# A nanobody against bacterial single-stranded DNA-binding protein

Our target was a bacterial single-stranded DNA-binding protein: MARSINKAIIIGNLTRDPEMRYTPDGQPVTSFGVATNRNWTSKDGEKKEEAEFHNLVAWGKLAEICSQLLRKGRRVYIEGRLQTKSWEGKDGVQRQRTEIVIEDMVALDPKDSGGEGPAVNQAPKEEEVPVIEVGEEKEADKVKAKASKEKHEEISEDEIPF

Our starting nanobody was: QVQLVESGGGMVQPGGSLRLSCAASGFTISSAIMSWVRRAPGKGPEWVSTIIGNNGKTSYADSVKGRFTISRDNAKNTLYLQMNSLKPEDTALYYCTALVIYRRGLSYSYKDYWGQGTQVTVSS

Co-folded model of the target and the binder:
Amino acid sequence: MARSINKAIIIGNLTRDPEMRYTPDGQPVTSFGVATNRNWTSKDGEKKEEAEFHNLVAWGKLAEICSQLLRKGRRVYIEGRLQTKSWEGKDGVQRQRTEIVIEDMVALDPKDSGGEGPAVNQAPKEEEVPVIEVGEEKEADKVKAKASKEKHEEISEDEIPF
Amino acid sequence: QVQLVESGGGMVQPGGSLRLSCAASGFTISSAIMSWVRRAPGKGPEWVSTIIGNNGKTSYADSVKGRFTISRDNAKNTLYLQMNSLKPEDTALYYCTALVIYRRGLSYSYKDYWGQGTQVTVSS
Repeated sequence: MARSINKAIIIGNLTRDPEMRYTPDGQPVTSFGVATNRNWTSKDGEKKEEAEFHNLVAWGKLAEICSQLLRKGRRVYIEGRLQTKSWEGKDGVQRQRTEIVIEDMVALDPKDSGGEGPAVNQAPKEEEVPVIEVGEEKEADKVKAKASKEKHEEISEDEIPF
Repeated sequence: QVQLVESGGGMVQPGGSLRLSCAASGFTISSAIMSWVRRAPGKGPEWVSTIIGNNGKTSYADSVKGRFTISRDNAKNTLYLQMNSLKPEDTALYYCTALVIYRRGLSYSYKDYWGQGTQVTVSS
């Protein structure tokens, strides 16, 4: 089976405050929009500008971190994967929405804002290495989801050393 | 050194109320994501409620919505859970948890912390 890459990388500004909710099984999910700008010079020498709007979604701890750190207008670096959902609306119309499912996020501070950025704790000297701890139940949920995907895709990733 | 100390648990009859407290030290709760998580006998952790430190926005599990209220006192660096209309199925060890975000130059890091828990028992 041929291998594929599904990756989206953007830098842009939030178009609205993050909206976080919890699923029935207690998993946080956060959504927001990001605008990216594009500038170019046309064949006639005119300067053109266009914005592209993206729908972003984050899950788990990353969802909570996005809600804590991000707000409308904030600049953000995003890596993720594209996911298109399709459904039929109540009116019988087929609808689609393409989202970037966030895999990594870096909040970029404004250069000369009137403040110091978001409220964060001062890091202790000895904690210079990022530490992410995952609860055992979330790990079990990942194993269940991974087992379902292994019926279709899991082997190809494990067979590429890099 | 980060510490989370829960208190306020105990025994109560169905329909009763309890208020849990979580005293935090070593970080500022307004700069963290604070949650309550409970573990009933023989079961895994169940998320109860979260408050986002930066904006104060709250979220609740469906099983407790309308009965429980998460709140905080930033001046005392203390998180609360007001539990009303308690049911036997609310019996559990209740943990205060914090996802603490730290600034590291131009980037951020984060760490999870858990308290020791406080027992809540709802029985006749």

Every structure and binding effect described here was predicted by computation, and none was measured.

## The CDR2 and CDR3 face

Let's begin with p.Thr50Asp and p.Ile101Leu, numbering each chain sequentially. The binder's Thr50 lay against target Tyr22 and hydrogen-bonded to it. Its Ile101 rested on target Gln68 and Leu69, with backbone hydrogen bonds to Asn121. The predicted effect was much weaker binding than the start, our first baseline. No reliable pose emerged. Burying a charge beside an aromatic ring may have been costly, though the leucine could share the blame.

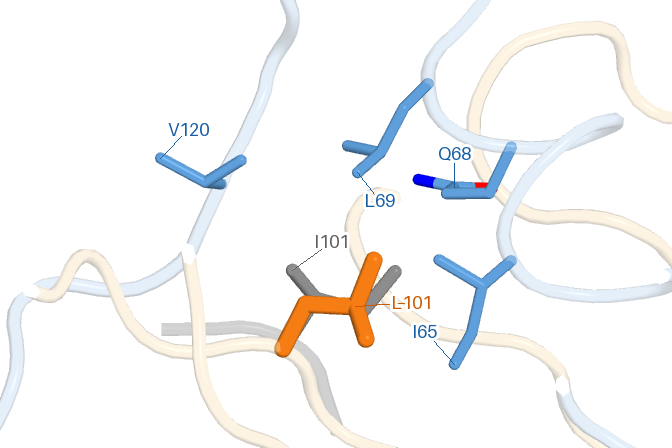
Here p.Ile101Leu is laid onto the earlier pose, with the old side chain gray, the new one orange, and target Ile65, Gln68, Leu69 and Val120 blue. In every panel, a dashed line is a polar contact in that particular model; the text follows the consensus of the predictions, so the two can differ.

Next came p.Ile52Leu and p.Leu99Val. In CDR2, Ile52 touched target Met20, Ser67 and Gln68; in CDR3, Leu99 touched target Lys61 and Ile65. Here's the takeaway: predicted binding deteriorated. Leu52 kept only Met20, Val99 merely grazed the target's helix, and the pose shifted. Both replacements were still hydrophobic, so shape and reach probably mattered.

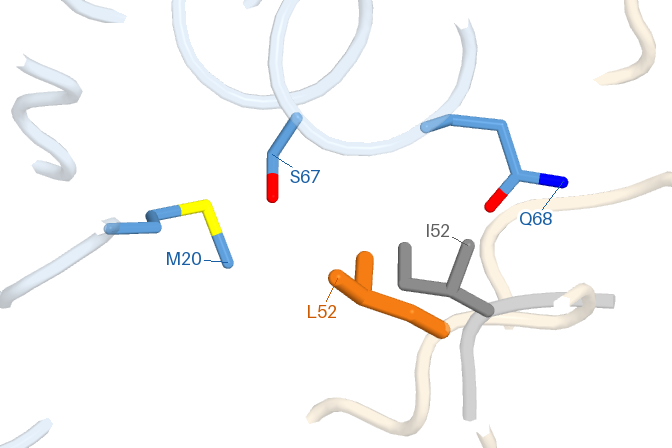
The p.Ile52Leu mutation appears with target Met20, Ser67 and Gln68.

## CDR1 and the neighboring loops

Now consider p.Ser30Arg, at a CDR1 serine that just brushed target Gln68. The complex was predicted to bind more tightly than the baseline, and this variant took its place. In a shifted pose, Arg30 lay against target Ala119 and its backbone hydrogen-bonded to Gln68, while binder Asn54 reached target Pro118. The longer side chain may have helped seat the loop.

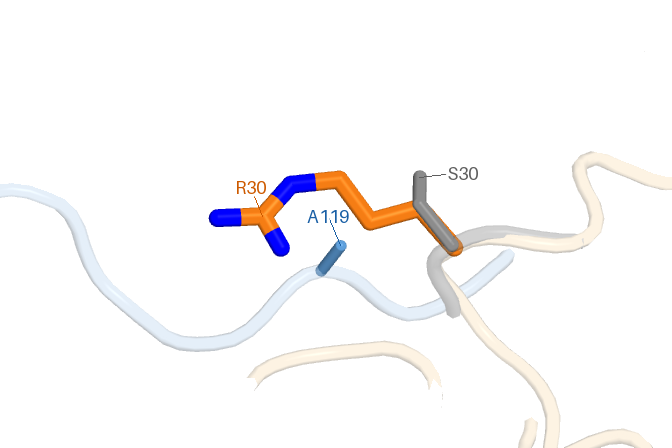
For p.Ser30Arg, the old binder is laid onto the new pose beside target Ala119.

Onto that went p.Ile52Gln, p.Leu99Tyr and p.Arg103Phe. Binder Ile52 touched target Met20, Ser67 and Gln68, and Leu99 touched target Lys61. CDR3's Arg103 made a salt bridge to target Asp109, contacted Val120 and the Asn121 backbone, and sat near the like-charged Arg74. The computed effect was far weaker binding, with no dependable pose. Lost hydrophobic contact, crowding or the missing salt bridge could each have contributed.

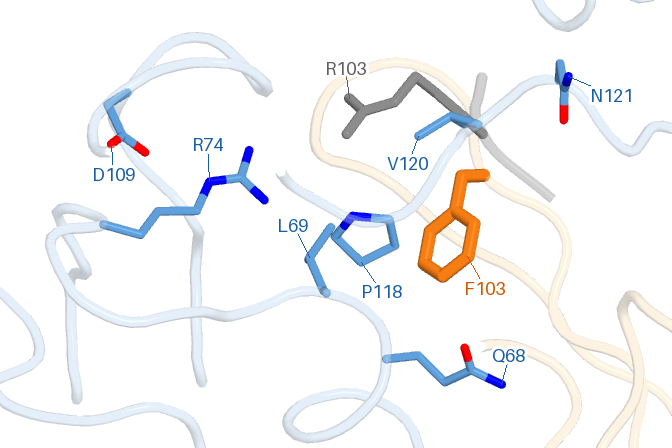
Around p.Arg103Phe are target Arg74, Asp109, Val120 and Asn121.

Another variant combined p.Arg30Ser, p.Ile33Thr and p.Arg103Val. Both arginines had the contacts just described, and CDR1's Ile33 leaned on target Glu64 and Gln68. The takeaway was that modelled binding deteriorated. Ser30 had no stable partner, Thr33 hydrogen-bonded to target Gln68, and Val103 only skimmed target Leu69. Undoing the helpful Arg30 plausibly explained part of the loss.

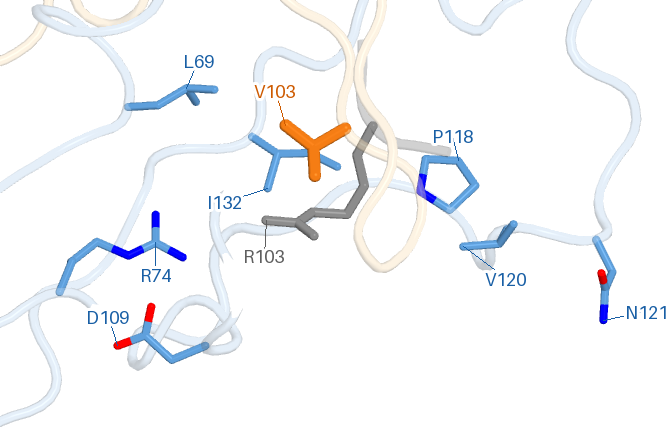
The p.Arg103Val mutation is shown among target Leu69, Arg74, Asp109 and Val120.

## Along CDR3 and across to the other loops

What about p.Leu106Tyr alone? This CDR3 leucine lightly touched target Val106 and Ala107. The complex was expected to bind less tightly than the baseline. The tyrosine only grazed target Val106, and as the pose moved, binder Ser31 and Asn54 lost contacts along target Pro118 to Val120. In this setting, the ring apparently added bulk without finding a partner.

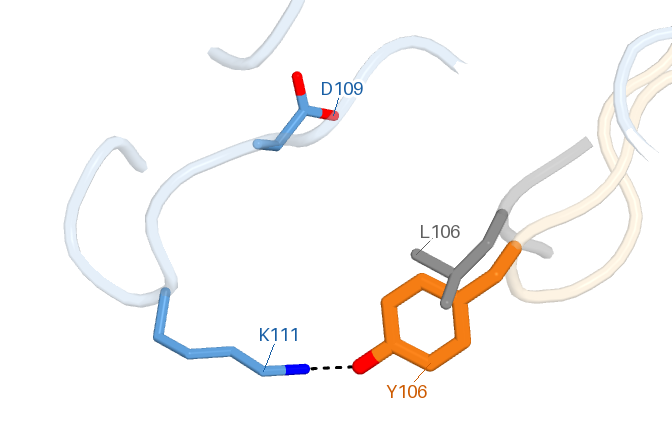
Here p.Leu106Tyr appears with target Asp109 and Lys111.

Then came p.Phe27Leu, p.Tyr102Glu and p.Ser109Thr. CDR1's Phe27 brushed target Asn121. In CDR3, Tyr102 lay along target Asn121 to Pro124, and Ser109 had no lasting contact. The expected effect was much weaker binding, and the binder could not be placed reliably. Trading a broad ring for a charge may have hurt, as might disturbing Phe27, which commonly supports CDR1.

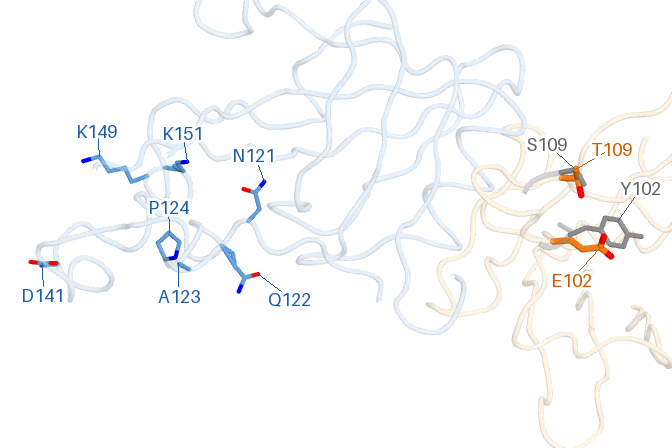
The p.Tyr102Glu and p.Ser109Thr mutations are shown with target residues including Asn121, Gln122, Ala123 and Pro124.

Now take p.Ser59Ile, p.Arg104Ser and p.Ser107Gly. CDR2's Ser59 touched target Tyr22; in CDR3, Arg104 rested on target Ala123 and Ser107 grazed target Val106. Here's the takeaway: predicted binding improved, and all three joined the baseline. Ile59 covered both Met20 and Tyr22 on the target's strand, while Ser104 kept a faint contact and Gly107 had no steady one. Extra hydrophobic coverage is an attractive explanation, but the pose shifted and no mutation was tested alone.

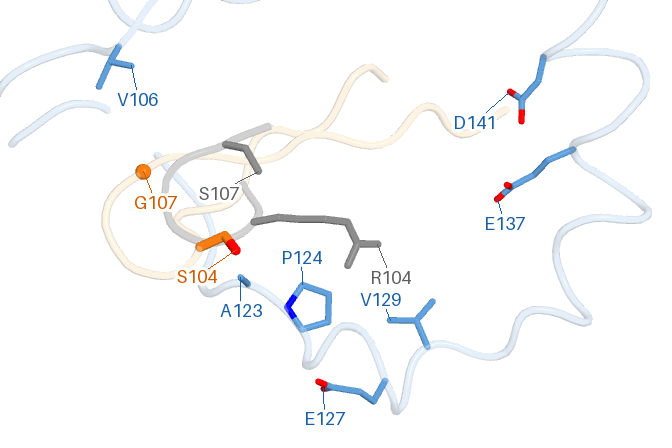
The p.Arg104Ser and p.Ser107Gly mutations appear with target Val106, Ala123 and Pro124.

The next variant carried p.Arg30Met, p.Ile101Gln and p.Lys111Asn. The binder's Arg30 backbone bonded to target Gln68, and its Lys111 had no regular partner. Its Ile101 nestled against target Ile65, Gln68 and Leu69, with a backbone bond to Asn121. The complex was predicted to bind far less tightly than the baseline. No convincing pose remained, perhaps because polar glutamine suited that hydrophobic helix face poorly.

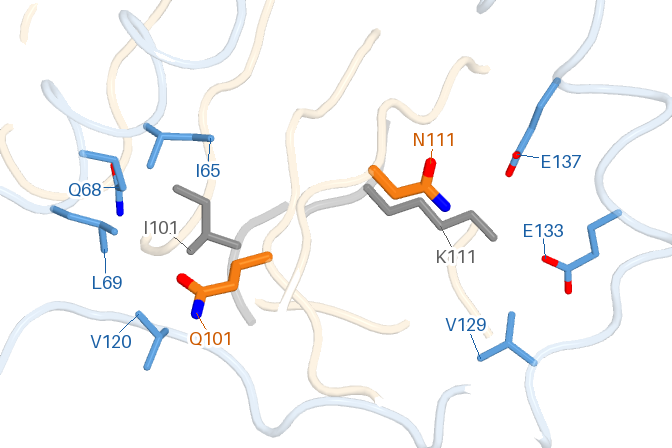
Here p.Ile101Gln and p.Lys111Asn are laid onto the earlier pose, with target Ile65, Gln68, Leu69 and Glu133.

We turn to p.Phe27Leu, p.Ile33Glu and p.Tyr102Met. Binder Phe27 skimmed target Asn121, Ile33 contacted target Glu64 and Gln68, and Tyr102 met target Asn121, Ala123 and Pro124. The predicted effect was a large loss of binding. Without a trustworthy pose, we can only suspect repulsion between the new glutamate and target Glu64, or a cost from removing both aromatic rings.

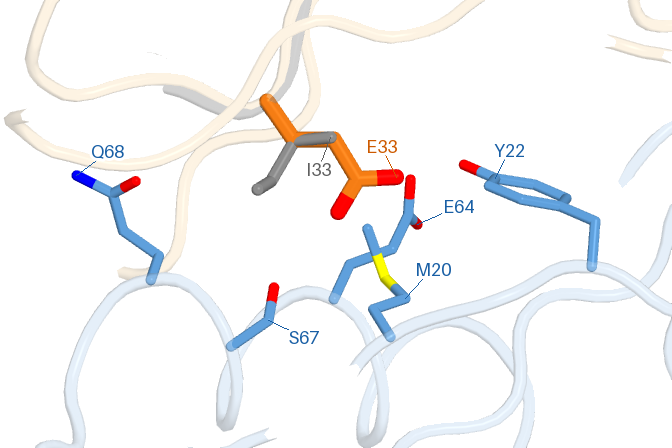
The p.Ile33Glu mutation is laid onto the earlier pose near target Glu64, Ser67 and Gln68.

Next, p.Arg103Val and p.Leu106Tyr came together. In this baseline, binder Arg103 shared a backbone hydrogen bond with target Asn121, and binder Leu106 had no consistent contact. The takeaway was that computed binding improved, so both were carried forward. Val103 settled on target Leu69, while Tyr106 lay against target Leu108 and hydrogen-bonded to its backbone. Remember that each had appeared in a losing variant. Their pairing, or the intervening mutations such as the flexible Gly107, may have let CDR3 sit differently.

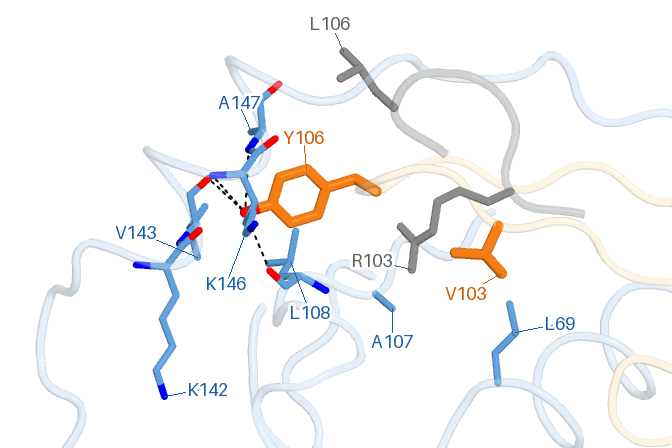
For p.Leu106Tyr and p.Arg103Val, the old binder is laid onto the new pose, with target Leu69, Ala107 and Leu108.

## Around target Gln68

Consider p.Ile33Thr with p.Asn54Leu. Binder Ile33 touched target Glu64 and Gln68, and CDR2's Asn54 hydrogen-bonded to that glutamine through both backbone and side chain. The complex was predicted to bind much less tightly than the baseline. Thr33 gained hydrogen bonds to target Gln68, but Leu54 simply rested against Gln68 and Pro118, and binder Arg30 and Gly53 lost their bonds. The new bonds apparently could not replace the original network.

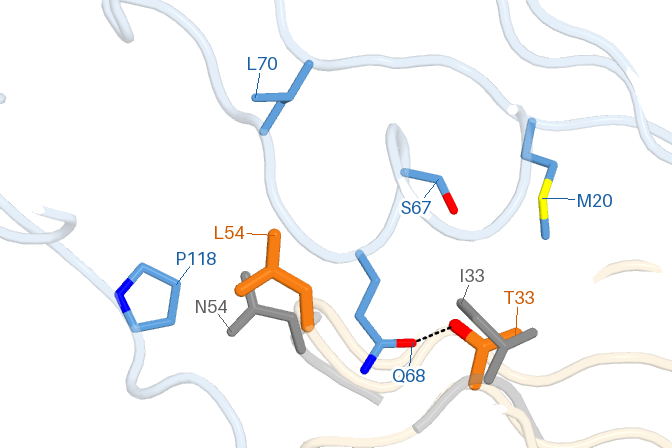
For p.Ile33Thr and p.Asn54Leu, the old binder is laid onto the new pose, with target Ser67, Gln68 and Pro118.

Then p.Gly53Lys changed a CDR2 glycine whose backbone hydrogen-bonded to target Gln68. The modelled effect was far weaker binding, and no credible pose was found. This mutation stood alone, so we can assign it the loss. Probably the turn had no room for a long side chain, or needed glycine's backbone freedom.

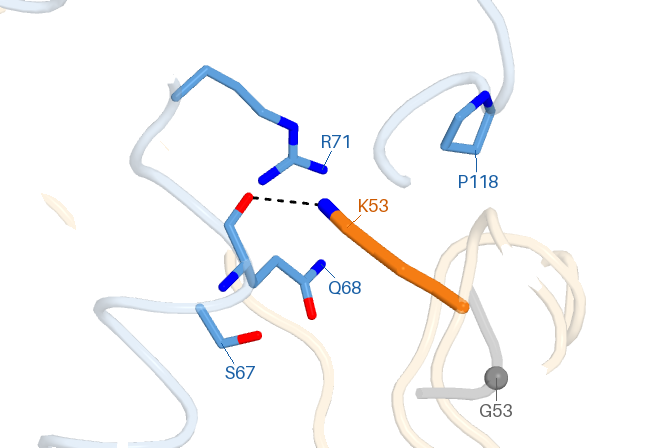
The p.Gly53Lys mutation appears with target Ser67, Gln68, Arg71 and Pro118.

## Around target Met20, Tyr22 and Leu108

With p.Ile59Ser and p.Tyr106Leu, two starting residues returned. Binder Ile59 had covered target Met20 and Tyr22, and Tyr106 had held target Leu108. Here's the takeaway: predicted binding deteriorated sharply. In a different pose, Ser59 touched only Tyr22, and Leu106 met Leu108 without the hydrogen bond. Loosening two separate footholds may have let the binder reorient.

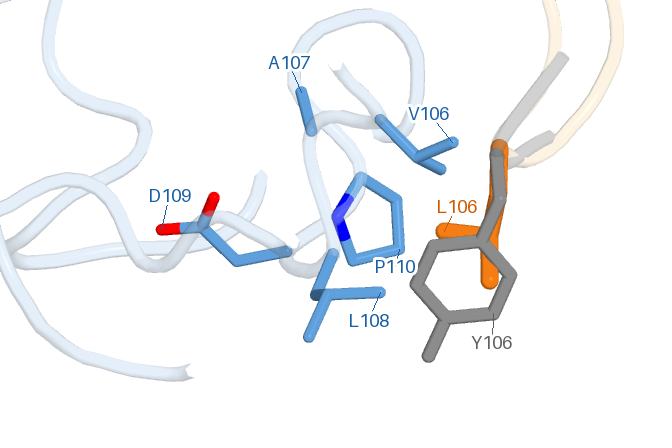
For p.Tyr106Leu, the old binder is laid onto the new pose, beside target Val106 through Pro110.

Another combination was p.Arg30Ser, p.Ile52Asn and p.Ile59Ser. The binder's Arg30 backbone bonded to target Gln68, while its two isoleucines shared target Met20 and touched Ser67 and Tyr22 respectively. The complex was expected to bind far less tightly than the baseline. Asn52 hydrogen-bonded to target Ser67 and Ser59 kept Tyr22, but neither held Met20, and Ser30 only brushed Gln68. Uncovering the methionine probably contributed.

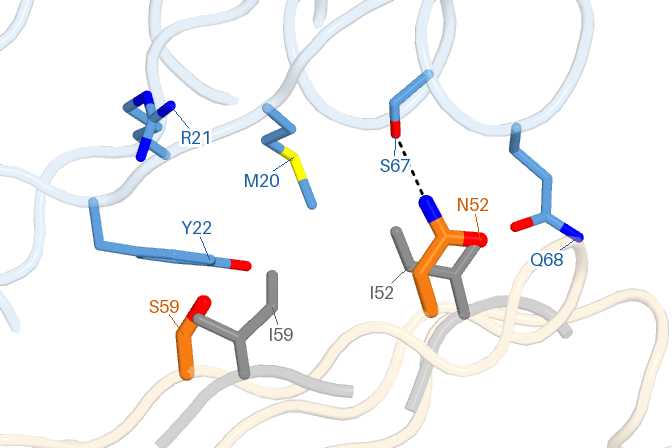
The p.Ile52Asn and p.Ile59Ser mutations appear with target Met20, Tyr22 and Ser67.

Now take p.Ser31Glu, p.Ile52Thr and p.Tyr106Leu. CDR1's Ser31 grazed target Gln68, Ile52 touched target Met20 and Ser67, and Tyr106 bonded to target Leu108. The predicted effect was much weaker binding. Glu31 gained a backbone bond to target Gln68 and contact with Val120, but Thr52 hardly reached the target, and Leu106 kept its contact without the hydrogen bond. Those losses seemingly outweighed the gains.

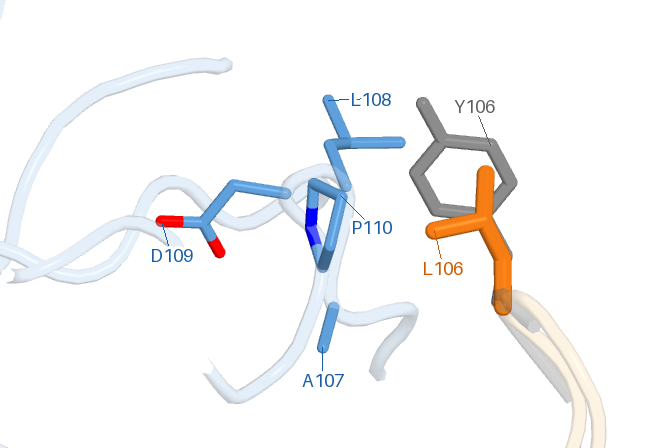
For p.Tyr106Leu, the old binder is laid onto the new pose, near target Ala107 through Pro110.

## The interface as a whole

The best design carried p.Ser30Arg, p.Ser59Ile, p.Arg103Val, p.Arg104Ser, p.Leu106Tyr and p.Ser107Gly. It was predicted to bind far better than the start, with a confidently modelled interface.

Its sequence was: QVQLVESGGGMVQPGGSLRLSCAASGFTIRSAIMSWVRRAPGKGPEWVSTIIGNNGKTIYADSVKGRFTISRDNAKNTLYLQMNSLKPEDTALYYCTALVIYVSGYGYSYKDYWGQGTQVTVSS

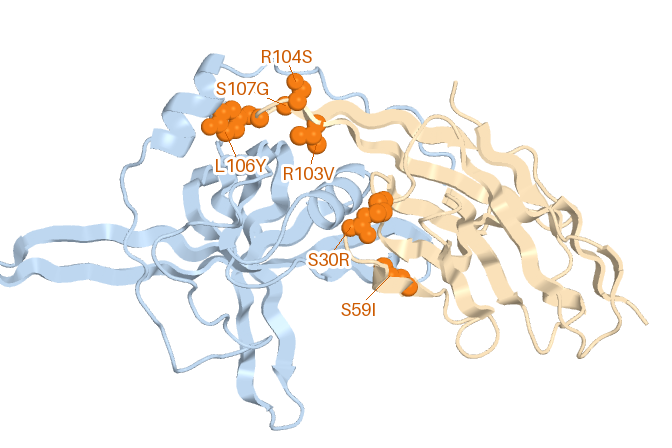
The whole final complex shows the target in pale blue, the binder in pale orange, and side chains that differ from the start as orange spheres.

So what did this target want? The predictions favored hydrophobic coverage of two surfaces. Binder Ile52 and Ile59, beside Trp47 and Thr50, covered the target's Met20 and Tyr22 patch. Binder Ile33, Leu99, Ile101 and Val103 lined the target helix from Lys61 to Leu69, where binder Asp112 added a salt bridge to Lys61.

They also favored hydrogen bonds to target Gln68 from the binder's Arg30 backbone, Gly53 and Asn54. Binder Tyr106 could bond to the target's Leu108 backbone, but was favored only alongside Val103 in the already altered design.

They disfavored lysine at binder position 53 and every variant that replaced Ile52. Variants with acids at 33, 50 or 102, or glutamine at 101, also fared badly, though each carried other mutations. Overall, the predictions favored keeping well-fitted hydrophobic side chains and the Gln68 network over trading them for a new hydrogen bond.